Researcher: The target is an AbiV family abortive infection protein from a Thorarchaeota archaeon: MLDSLEEAILLLEQAHRSGDNIDLEQVVDFIIGQQIRYGQDAGIFVESRNVSRSKVRVYTGEKIQTYLAAKNILTIESTRALVLTRSSSESASSSIAIAASWLENQCFSDFCVAGECKHSTVAFMRYLNALGTNDRLDHMISKLSKFRDGKGGWTGFPYFFTFLALAEIESQIANDELYYALTFAKDRFKRNRSEEPFISRRNEILTCLQNRFGQSLLSHV

The starting nanobody, numbered sequentially along its chain, is: QVQLQESGGGLVQAGGSLRLSCTYSGQTSNIFNMGWFRQAPGKERETVATILRKIGFTQYADAVKGRFTISRDNAKDTVYLEMNSLKPEDTAVYYCASRAYGSPGWLSSNWGQGTQVTVSS

Co-folded model of the target and the binder:
């Protein structure tokens, strides 16, 4: 039995990536059950179990310090997970619609850099990519490029999470950012050692790059 | 692999309507979402509308919201684009695409050959 939104989100991500025709309807129902359906907070997903603030992290392992950012990212990632579902559930469609209405009113739906809203902005880019909304993504990537730090990263943005998001996006402007980041990636992966599951999740960047640009670019990482 | 065939394009006066169809075949159970895209002369191909095949959730480009409707009929393996209140700037080749589960995006997806839509003033 599931008792964590993070676990449920991961199961839907893995089912999407596997290509197997596996229907995880109970996982979908669990996520929907964590959604606030009415009132000013309609669309938000909430974690029912307590999670230590020292352990709240984005997918690739970078820490989230504020409660607000953790809550916003959880809603974005829950909505994205429902988008990735193989389920035919009308409840999932309704849940996504309610969540999308809430998400579109948030600063990160355009591009937000205030504090940890950078983490939420990156999570929202991954959500838009799952929906296939390329025009908005290109606009957001253009804004992100203005934060290049000259060392293969983006000032104030979570390095691996941002790199993964860009690696998942098939567009020319995303490719420009990936070429910028590649020169420094080998050193960054070596210096920023982590533990599972984050090692494996960071390595998904390399898989995306190999699929996009072929084996020759892997020598830079 | 998925094969795609568009139909329904043509010449129409401004303010008019057209309905495009995209039939798909092959490994259709692995289709994650479908989309309509368009490319006007001298411009980049752009997203018009997308639909999640299983649950029917839709997204639209700002330029077509309220005028175009994407829909699907999974029993007929067909996706439609109902285009109303057409404008000369809607003139383009319209492409259907399918995106598989696990696919990172549309560039690596399956694409149709396109159907021309011309909107005269």
């Amino acid at each position: 039995m599931l008792d964590s939104l993070e676990e449920a989100i991961l199961l839907l991500e893995q089912a999407h990536r596997s290509g197997d025709n596996i229907d995880l309807e109970q996982v979908v129902d669990f996520i929907i059950g964590q959604q606030i359906r009415y009132g000013q907070d309609a669309g938000i997903f909430v974690e029912s179990r307590n999670v230590s603030r020292s352990k709240v992290r984005v997918y690739t392992g970078e820490k989230i310090q504020t409660y607000l950012a953790a809550k916003n990212i959880l809603t974005i990632e829950s909505t994205r997970a429902l988008v990735l579902t193989r389920s035919s559930s009308e409840s999932a469609s309704s849940s996504i619609a309610i969540a999308a209405s809430w998400l579109e009113n948030q600063c990160f739906s355009d591009f937000c850099v205030a504090g940890e809203c950078k983490h939420s902005t990156v999570a929202f880019m991954r959500y838009l990519n799952a929906l296939g909304t390329n025009d908005r993504l290109d606009h957001m990537i253009s804004k992100l490029s203005k934060f290049r730090d000259g060392k293969g990263g983006w000032t104030g943005f979570p390095y691996f999470f941002t790199f993964l998001a860009l690696a998942e996006i098939e567009s020319q402007i995303a490719n420009d950012e990936l070429y910028y980041a590649l020169t420094f990636a080998k050193d960054r992966f070596k210096r920023n050692r982590s533990e599972e599951p984050f090692i494996s999740r960071r390595n998904e960047i390399l898989t995306c790059l190999q699929n996009r640009f072929g084996q020759s670019l892997l020598s830079h990482v | 692999q998925v094969q795609l065939q568009e139909s329904g394009g043509g010449l129409v006066q401004a303010g008019g309507s057209l309905r495009l169809s995209c039939t798909y075949s092959g490994q259709t159970s692995n289709i994650f979402n479908m989309g309509w895209f368009r490319q006007a002369p001298g411009k980049e191909r752009e997203t018009v509308a997308t639909i999640l095949r299983k649950i029917g959730f839709t997204q639209y480009a700002d330029a077509v919201k309220g005028r175009f409707t994407i829909s699907r009929d999974n029993a007929k393996d067909t996706v439609y684009l109902e285009m109303n209140s057409l404008k000369p700037e809607d003139t383009a080749v319209y492409y259907c695409a399918s995106r598989a589960y696990g696919s990172p995006g549309w560039l690596s997806s399956n694409w149709g050959q396109g159907t021309q839509v011309t909107v005269s003033s």

Modeller: Every structure and effect on binding here is a computed prediction, not a measurement.

Researcher: What happens on changing the nanobody's lysine 54 to asparagine, isoleucine 55 to threonine and serine 103 to arginine?

Modeller: Predicted binding is much weaker. In CDR2, Ile55 originally rests against target Ser88 and Ser93, while Lys54 only grazes the Arg86–Ser88 loop. Ser103, in CDR3, brushes target His16. The variant has no reliable placement, so its contacts cannot be read.

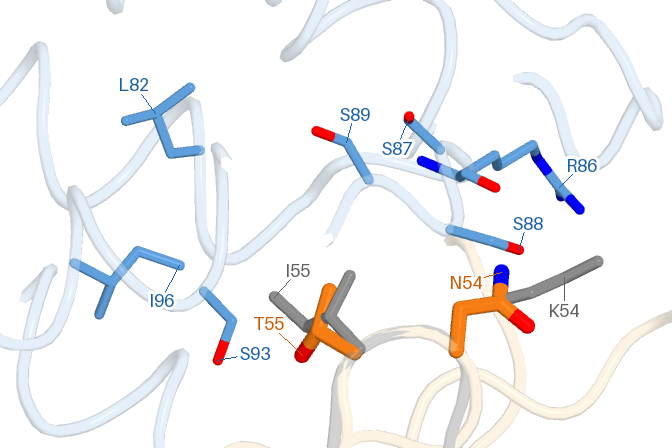
Isoleucine 55 to threonine and lysine 54 to asparagine, overlaid on the earlier pose near Arg86, Ser88 and Ser93, with old side chains gray, new ones orange and target residues blue. These views use one predicted model apiece and draw its polar contacts as dashes; some don't hold up in repeat predictions, and the text doesn't count them.

Researcher: And lysine 54 to asparagine alone?

Modeller: It is a far poorer predicted binder, again without a dependable pose. Lysine's marginal contacts don't explain so large a loss.

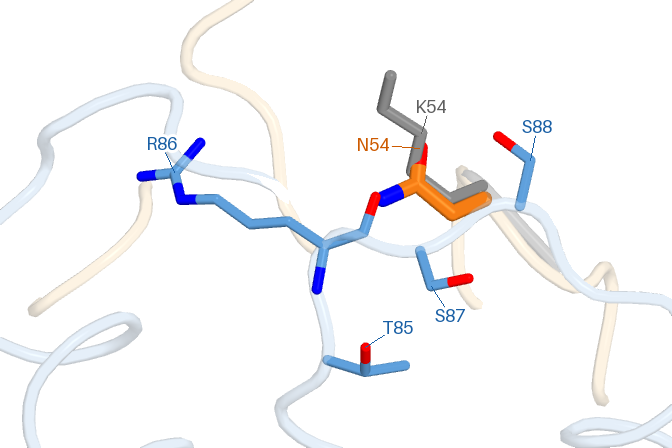
Lysine 54 to asparagine, overlaid on the earlier pose beside target Thr85 to Ser88.

Researcher: What about proline 104 to valine, glycine 105 to arginine and leucine 107 to aspartate in CDR3?

Modeller: That step is predicted to be very damaging. Originally, the backbones of Pro104 and Leu107 hydrogen-bond to target Asn129 and Glu170 respectively, and Gly105 skims Glu170. Aspartate might repel that glutamate, but the variant's placement is uncertain and no change is isolated.

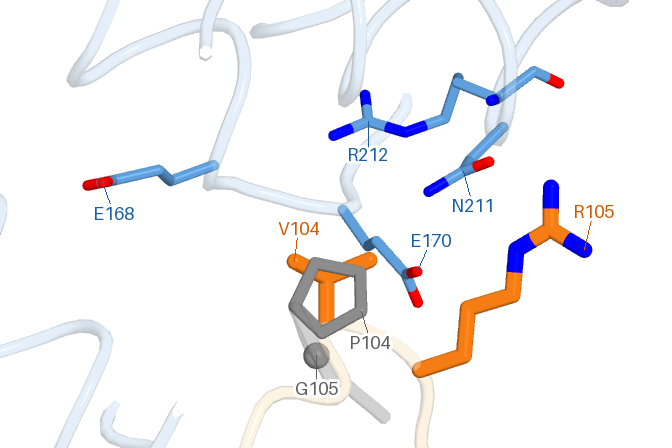
Proline 104 to valine and glycine 105 to arginine, overlaid on the earlier pose near target Glu168 and Glu170.

Researcher: Serine 29 to glycine, phenylalanine 57 to aspartate and arginine 99 to serine?

Modeller: Together they are predicted to weaken binding greatly, leaving no credible pose. Ser29 in CDR1 hardly meets the target, but Phe57 covers target Ile96, Ala97 and Leu131, and Arg99 hydrogen-bonds to the backbone of target Asn129 and Ala130. Aspartate plausibly suits that hydrophobic patch badly, and serine may lack arginine's reach.

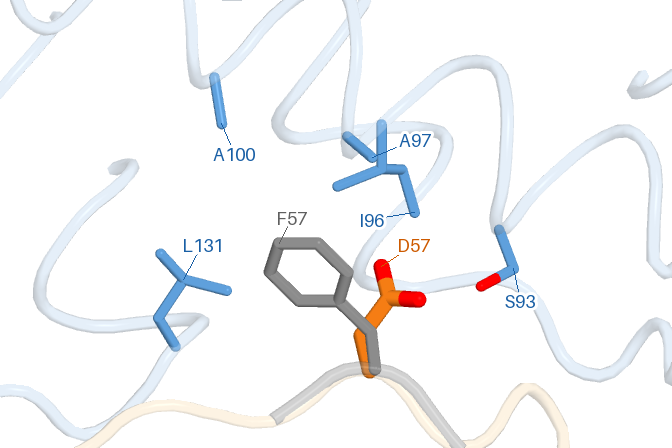
Phenylalanine 57 to aspartate, overlaid on the earlier pose by target Ile96, Ala97 and Leu131.

Researcher: How does serine 103 to aspartate fare?

Modeller: Predicted binding is far weaker. Serine only brushes target His16, and the variant finds no trustworthy position. Repulsion from target Glu168 or Glu170 is conceivable, though the contacts don't establish it.

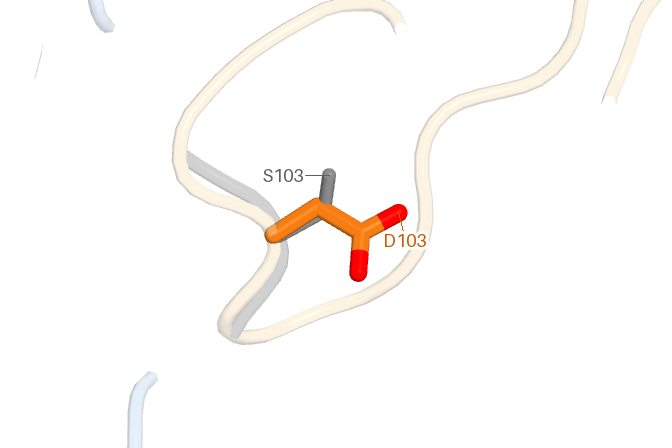
Serine 103 to aspartate, overlaid on the earlier pose, with no target residue close enough to draw.

Researcher: And isoleucine 55 to threonine by itself?

Modeller: It is predicted to be highly damaging, so the starting design remains the incumbent. Ile55 touches target Ser88 and Ser93, with a backbone hydrogen bond to the latter. This interface may depend on its bulk, but threonine yields no reliable pose to inspect.

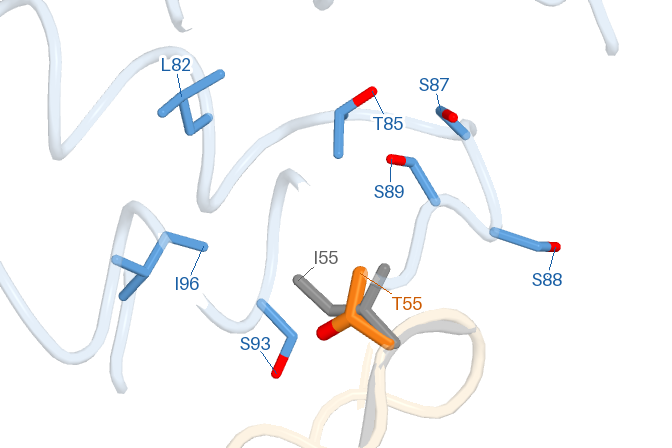
Isoleucine 55 to threonine, overlaid on the earlier pose near target Ser88, Ser93 and Ile96.

Researcher: What about lysine 54 to asparagine, serine 103 to arginine and proline 104 to phenylalanine?

Modeller: Predicted binding is much stronger, and this becomes the incumbent. Asn54 lies against target Arg86 and hydrogen-bonds to its backbone, where lysine only grazed. Arg103's backbone bonds to target His16. Phe104 keeps proline's backbone bond to target Asn129 and spreads its ring across His16, Arg17 and Glu168. Elsewhere, binder Asn33 replaces Thr50 in bonding to target Leu131, and binder Trp106 gains a bond to target Gly132.

The broad ring may steady the pose enough for Asn54, harmful alone, to make its contacts. Credit nevertheless belongs to the combination.

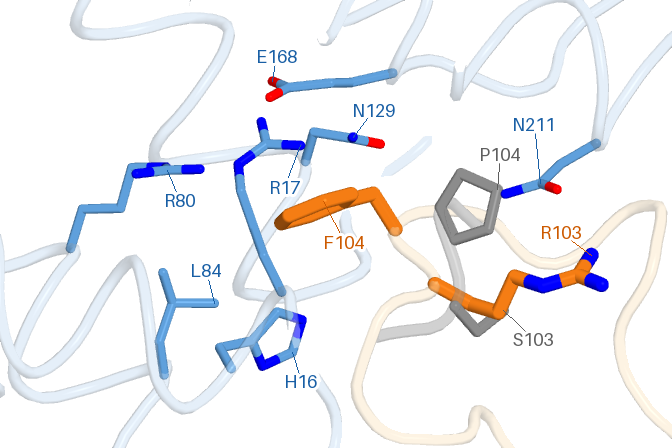
Proline 104 to phenylalanine and serine 103 to arginine, with target His16, Arg17, Asn129 and Glu168.

Researcher: On that incumbent, what does isoleucine 55 to threonine do?

Modeller: Now it is predicted to be advantageous, and it is carried forward. Isoleucine here touches target Ser89 and Ala92, whereas threonine settles against Ser93, to which binder Phe57 gains a backbone bond. Phe104 adds packing against target Asn129 and Ala130, but loses its Arg17 contact and Asn129 bond, and Arg103 loses its bond to target His16. The smaller, more polar residue may suit this serine-rich surface once the other changes hold the nanobody in place.

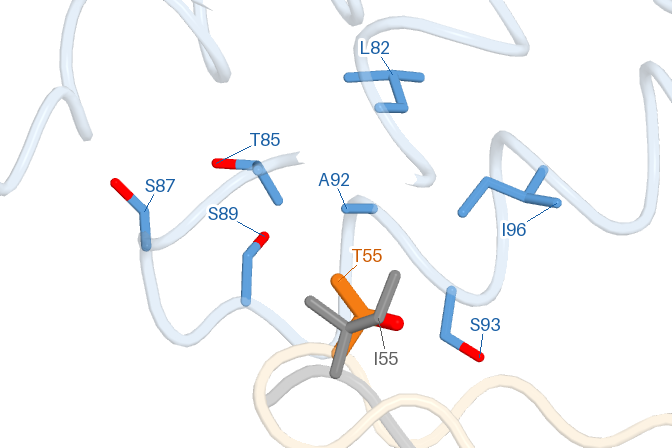
Isoleucine 55 to threonine, with target Ser89, Ala92 and Ser93.

Researcher: Glycine 105 to arginine?

Modeller: That is a much poorer predicted binder than the incumbent. Glycine's backbone bonds to target Glu170, while arginine makes no lasting contact. The pose shifts, breaking binder Arg103's salt bridge with Glu170 and the bonds from binder Phe57 and Trp106 to target Ser93 and Gly132. The loop may need glycine's small size or backbone freedom.

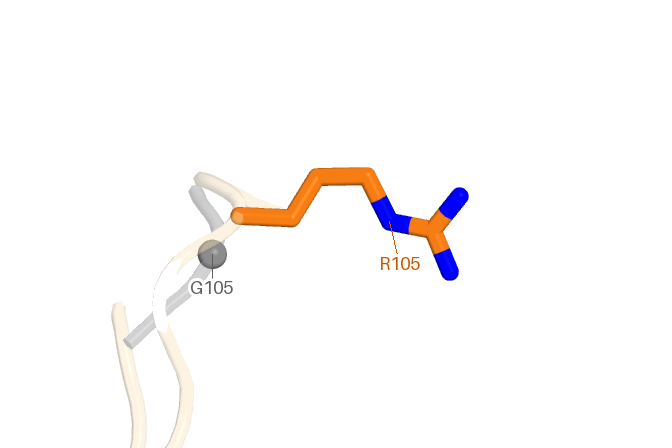
Glycine 105 to arginine, with the old binder overlaid on the new pose and no target residue close enough to draw.

Researcher: What about tyrosine 101 to phenylalanine in CDR3?

Modeller: It is predicted to be tolerated, with about the same result, so the incumbent stays. Both rings lie against target His16 and Arg86. Phenylalanine loses the hydrogen bond to target Thr85's backbone but still touches that residue, while binder Arg103 and Phe104 exchange some contacts. The hydroxyl appears dispensable.

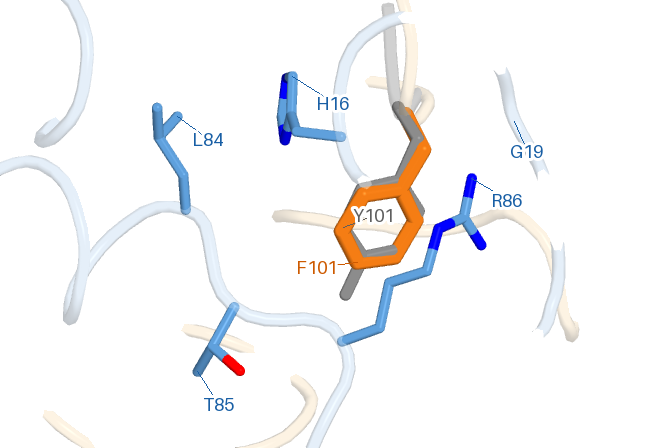
Tyrosine 101 to phenylalanine, with target His16, Thr85 and Arg86.

Researcher: And asparagine 30 to tyrosine in CDR1?

Modeller: This is predicted to weaken binding sharply. Asn30 only skirts target Gly19 and Arg86, while tyrosine meets target Glu196 in a different pose. The larger residue may not fit the incumbent's arrangement.

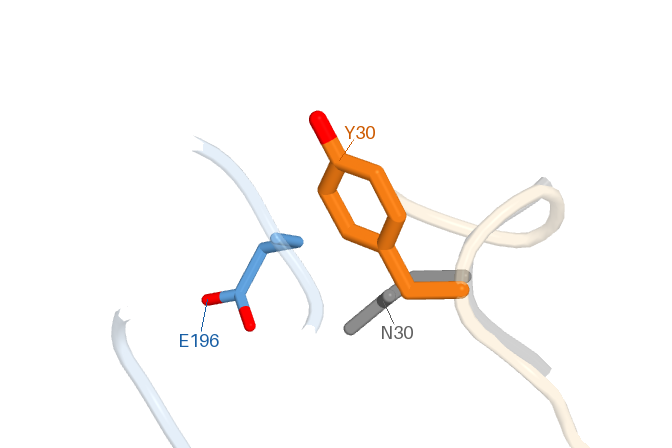
Asparagine 30 to tyrosine near target Glu196, with the old binder overlaid on the new pose.

Researcher: Asparagine 54 to threonine?

Modeller: Predicted binding is weaker. Asn54 hydrogen-bonds to the backbone of target Arg86 and pairs backbone to backbone with Ser89. Threonine still touches Arg86 but bonds to Thr85 and Ser88 instead, and binder Phe57 loses its bond to target Ser93. Asparagine's geometry seems to align CDR2 better in this background.

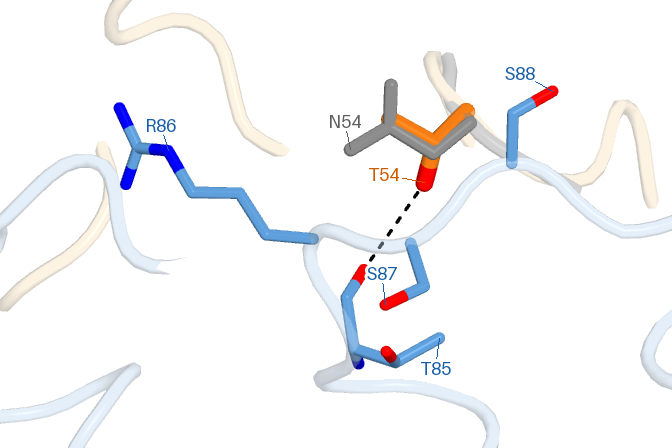
Asparagine 54 to threonine, beside target Thr85 to Ser88.

Researcher: How about threonine 50 to phenylalanine, tyrosine 101 to glutamate and glycine 105 to lysine?

Modeller: The step is predicted to be very damaging, despite new contacts. In CDR2, Phe50 presses against target Leu131, which threonine only grazed, but binder Gln59 loses hold of it. Glu101 forms a salt bridge with target Arg86 while giving up the ring's contact with His16 and the Thr85 bond. Lys105 touches target Glu170 without glycine's backbone bond. Complementary charges may not repay those losses, though the blame cannot be divided.

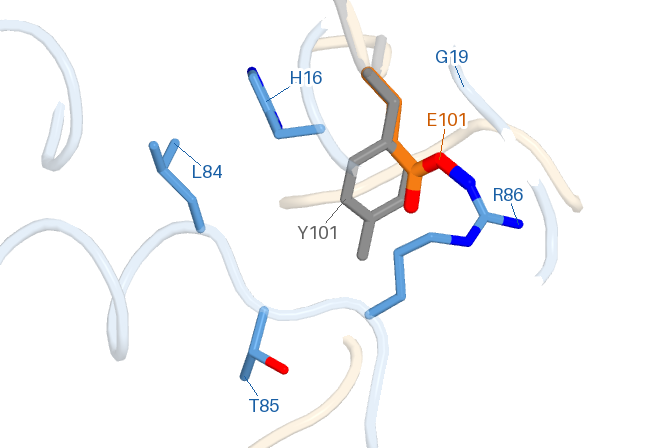
Tyrosine 101 to glutamate, with target His16, Thr85 and Arg86.

Researcher: And threonine 55 to isoleucine, glycine 56 to phenylalanine and phenylalanine 57 to tyrosine?

Modeller: That gives a poorer predicted binder. Ile55 reaches beyond target Ser93 to Thr85, Ala92 and Ile96. Phe56 makes a backbone bond to Ser93, which glycine only brushed, while Tyr57 loses its bond there but keeps the hydrophobic patch. Binder Phe104 also stops packing against target Asn129 and Ala130. Extra CDR2 bulk may unsettle CDR3, but no single change is isolated.

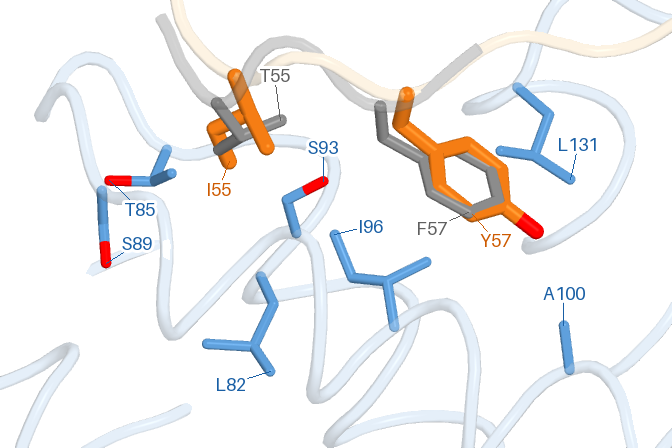
Threonine 55 to isoleucine and phenylalanine 57 to tyrosine, with target Ser93, Ile96 and Leu131.

Researcher: Which design comes out best overall?

Modeller: The one carrying Asn54, Thr55, Arg103 and Phe104, a far better predicted binder than the start, with a confidently modelled interface: QVQLQESGGGLVQAGGSLRLSCTYSGQTSNIFNMGWFRQAPGKERETVATILRNTGFTQYADAVKGRFTISRDNAKDTVYLEMNSLKPEDTAVYYCASRAYGRFGWLSSNWGQGTQVTVSS

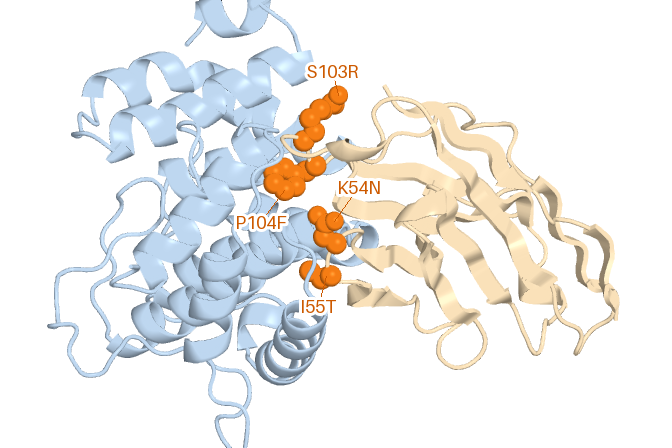
The final complex, with the target pale blue, the binder pale orange and side chains differing from the start as orange spheres.

Researcher: What does this target want from a binder?

Modeller: The predictions favor aromatic rings at three binder positions: Phe57 on target Ile96, Ala97 and Leu131; tyrosine or phenylalanine at 101 against target His16 and Arg86; and Phe104 spanning target His16, Leu84, Asn129, Ala130 and Glu168. Around them, they favor binder Arg99 bonding to the backbone of target Asn129 and Ala130, binder Arg103 pairing with target Glu170, and the compact polar Asn54 and Thr55 along the target's Arg86–Ser93 stretch. Those two help only in context, since each alone is predicted to damage the starting design.

The predictions argue against replacing binder Gly105 with a long basic residue, tyrosine at 30 and aspartate at 103. Less certainly, because these come only in combinations, they disfavor acids in place of the rings and added bulk in CDR2.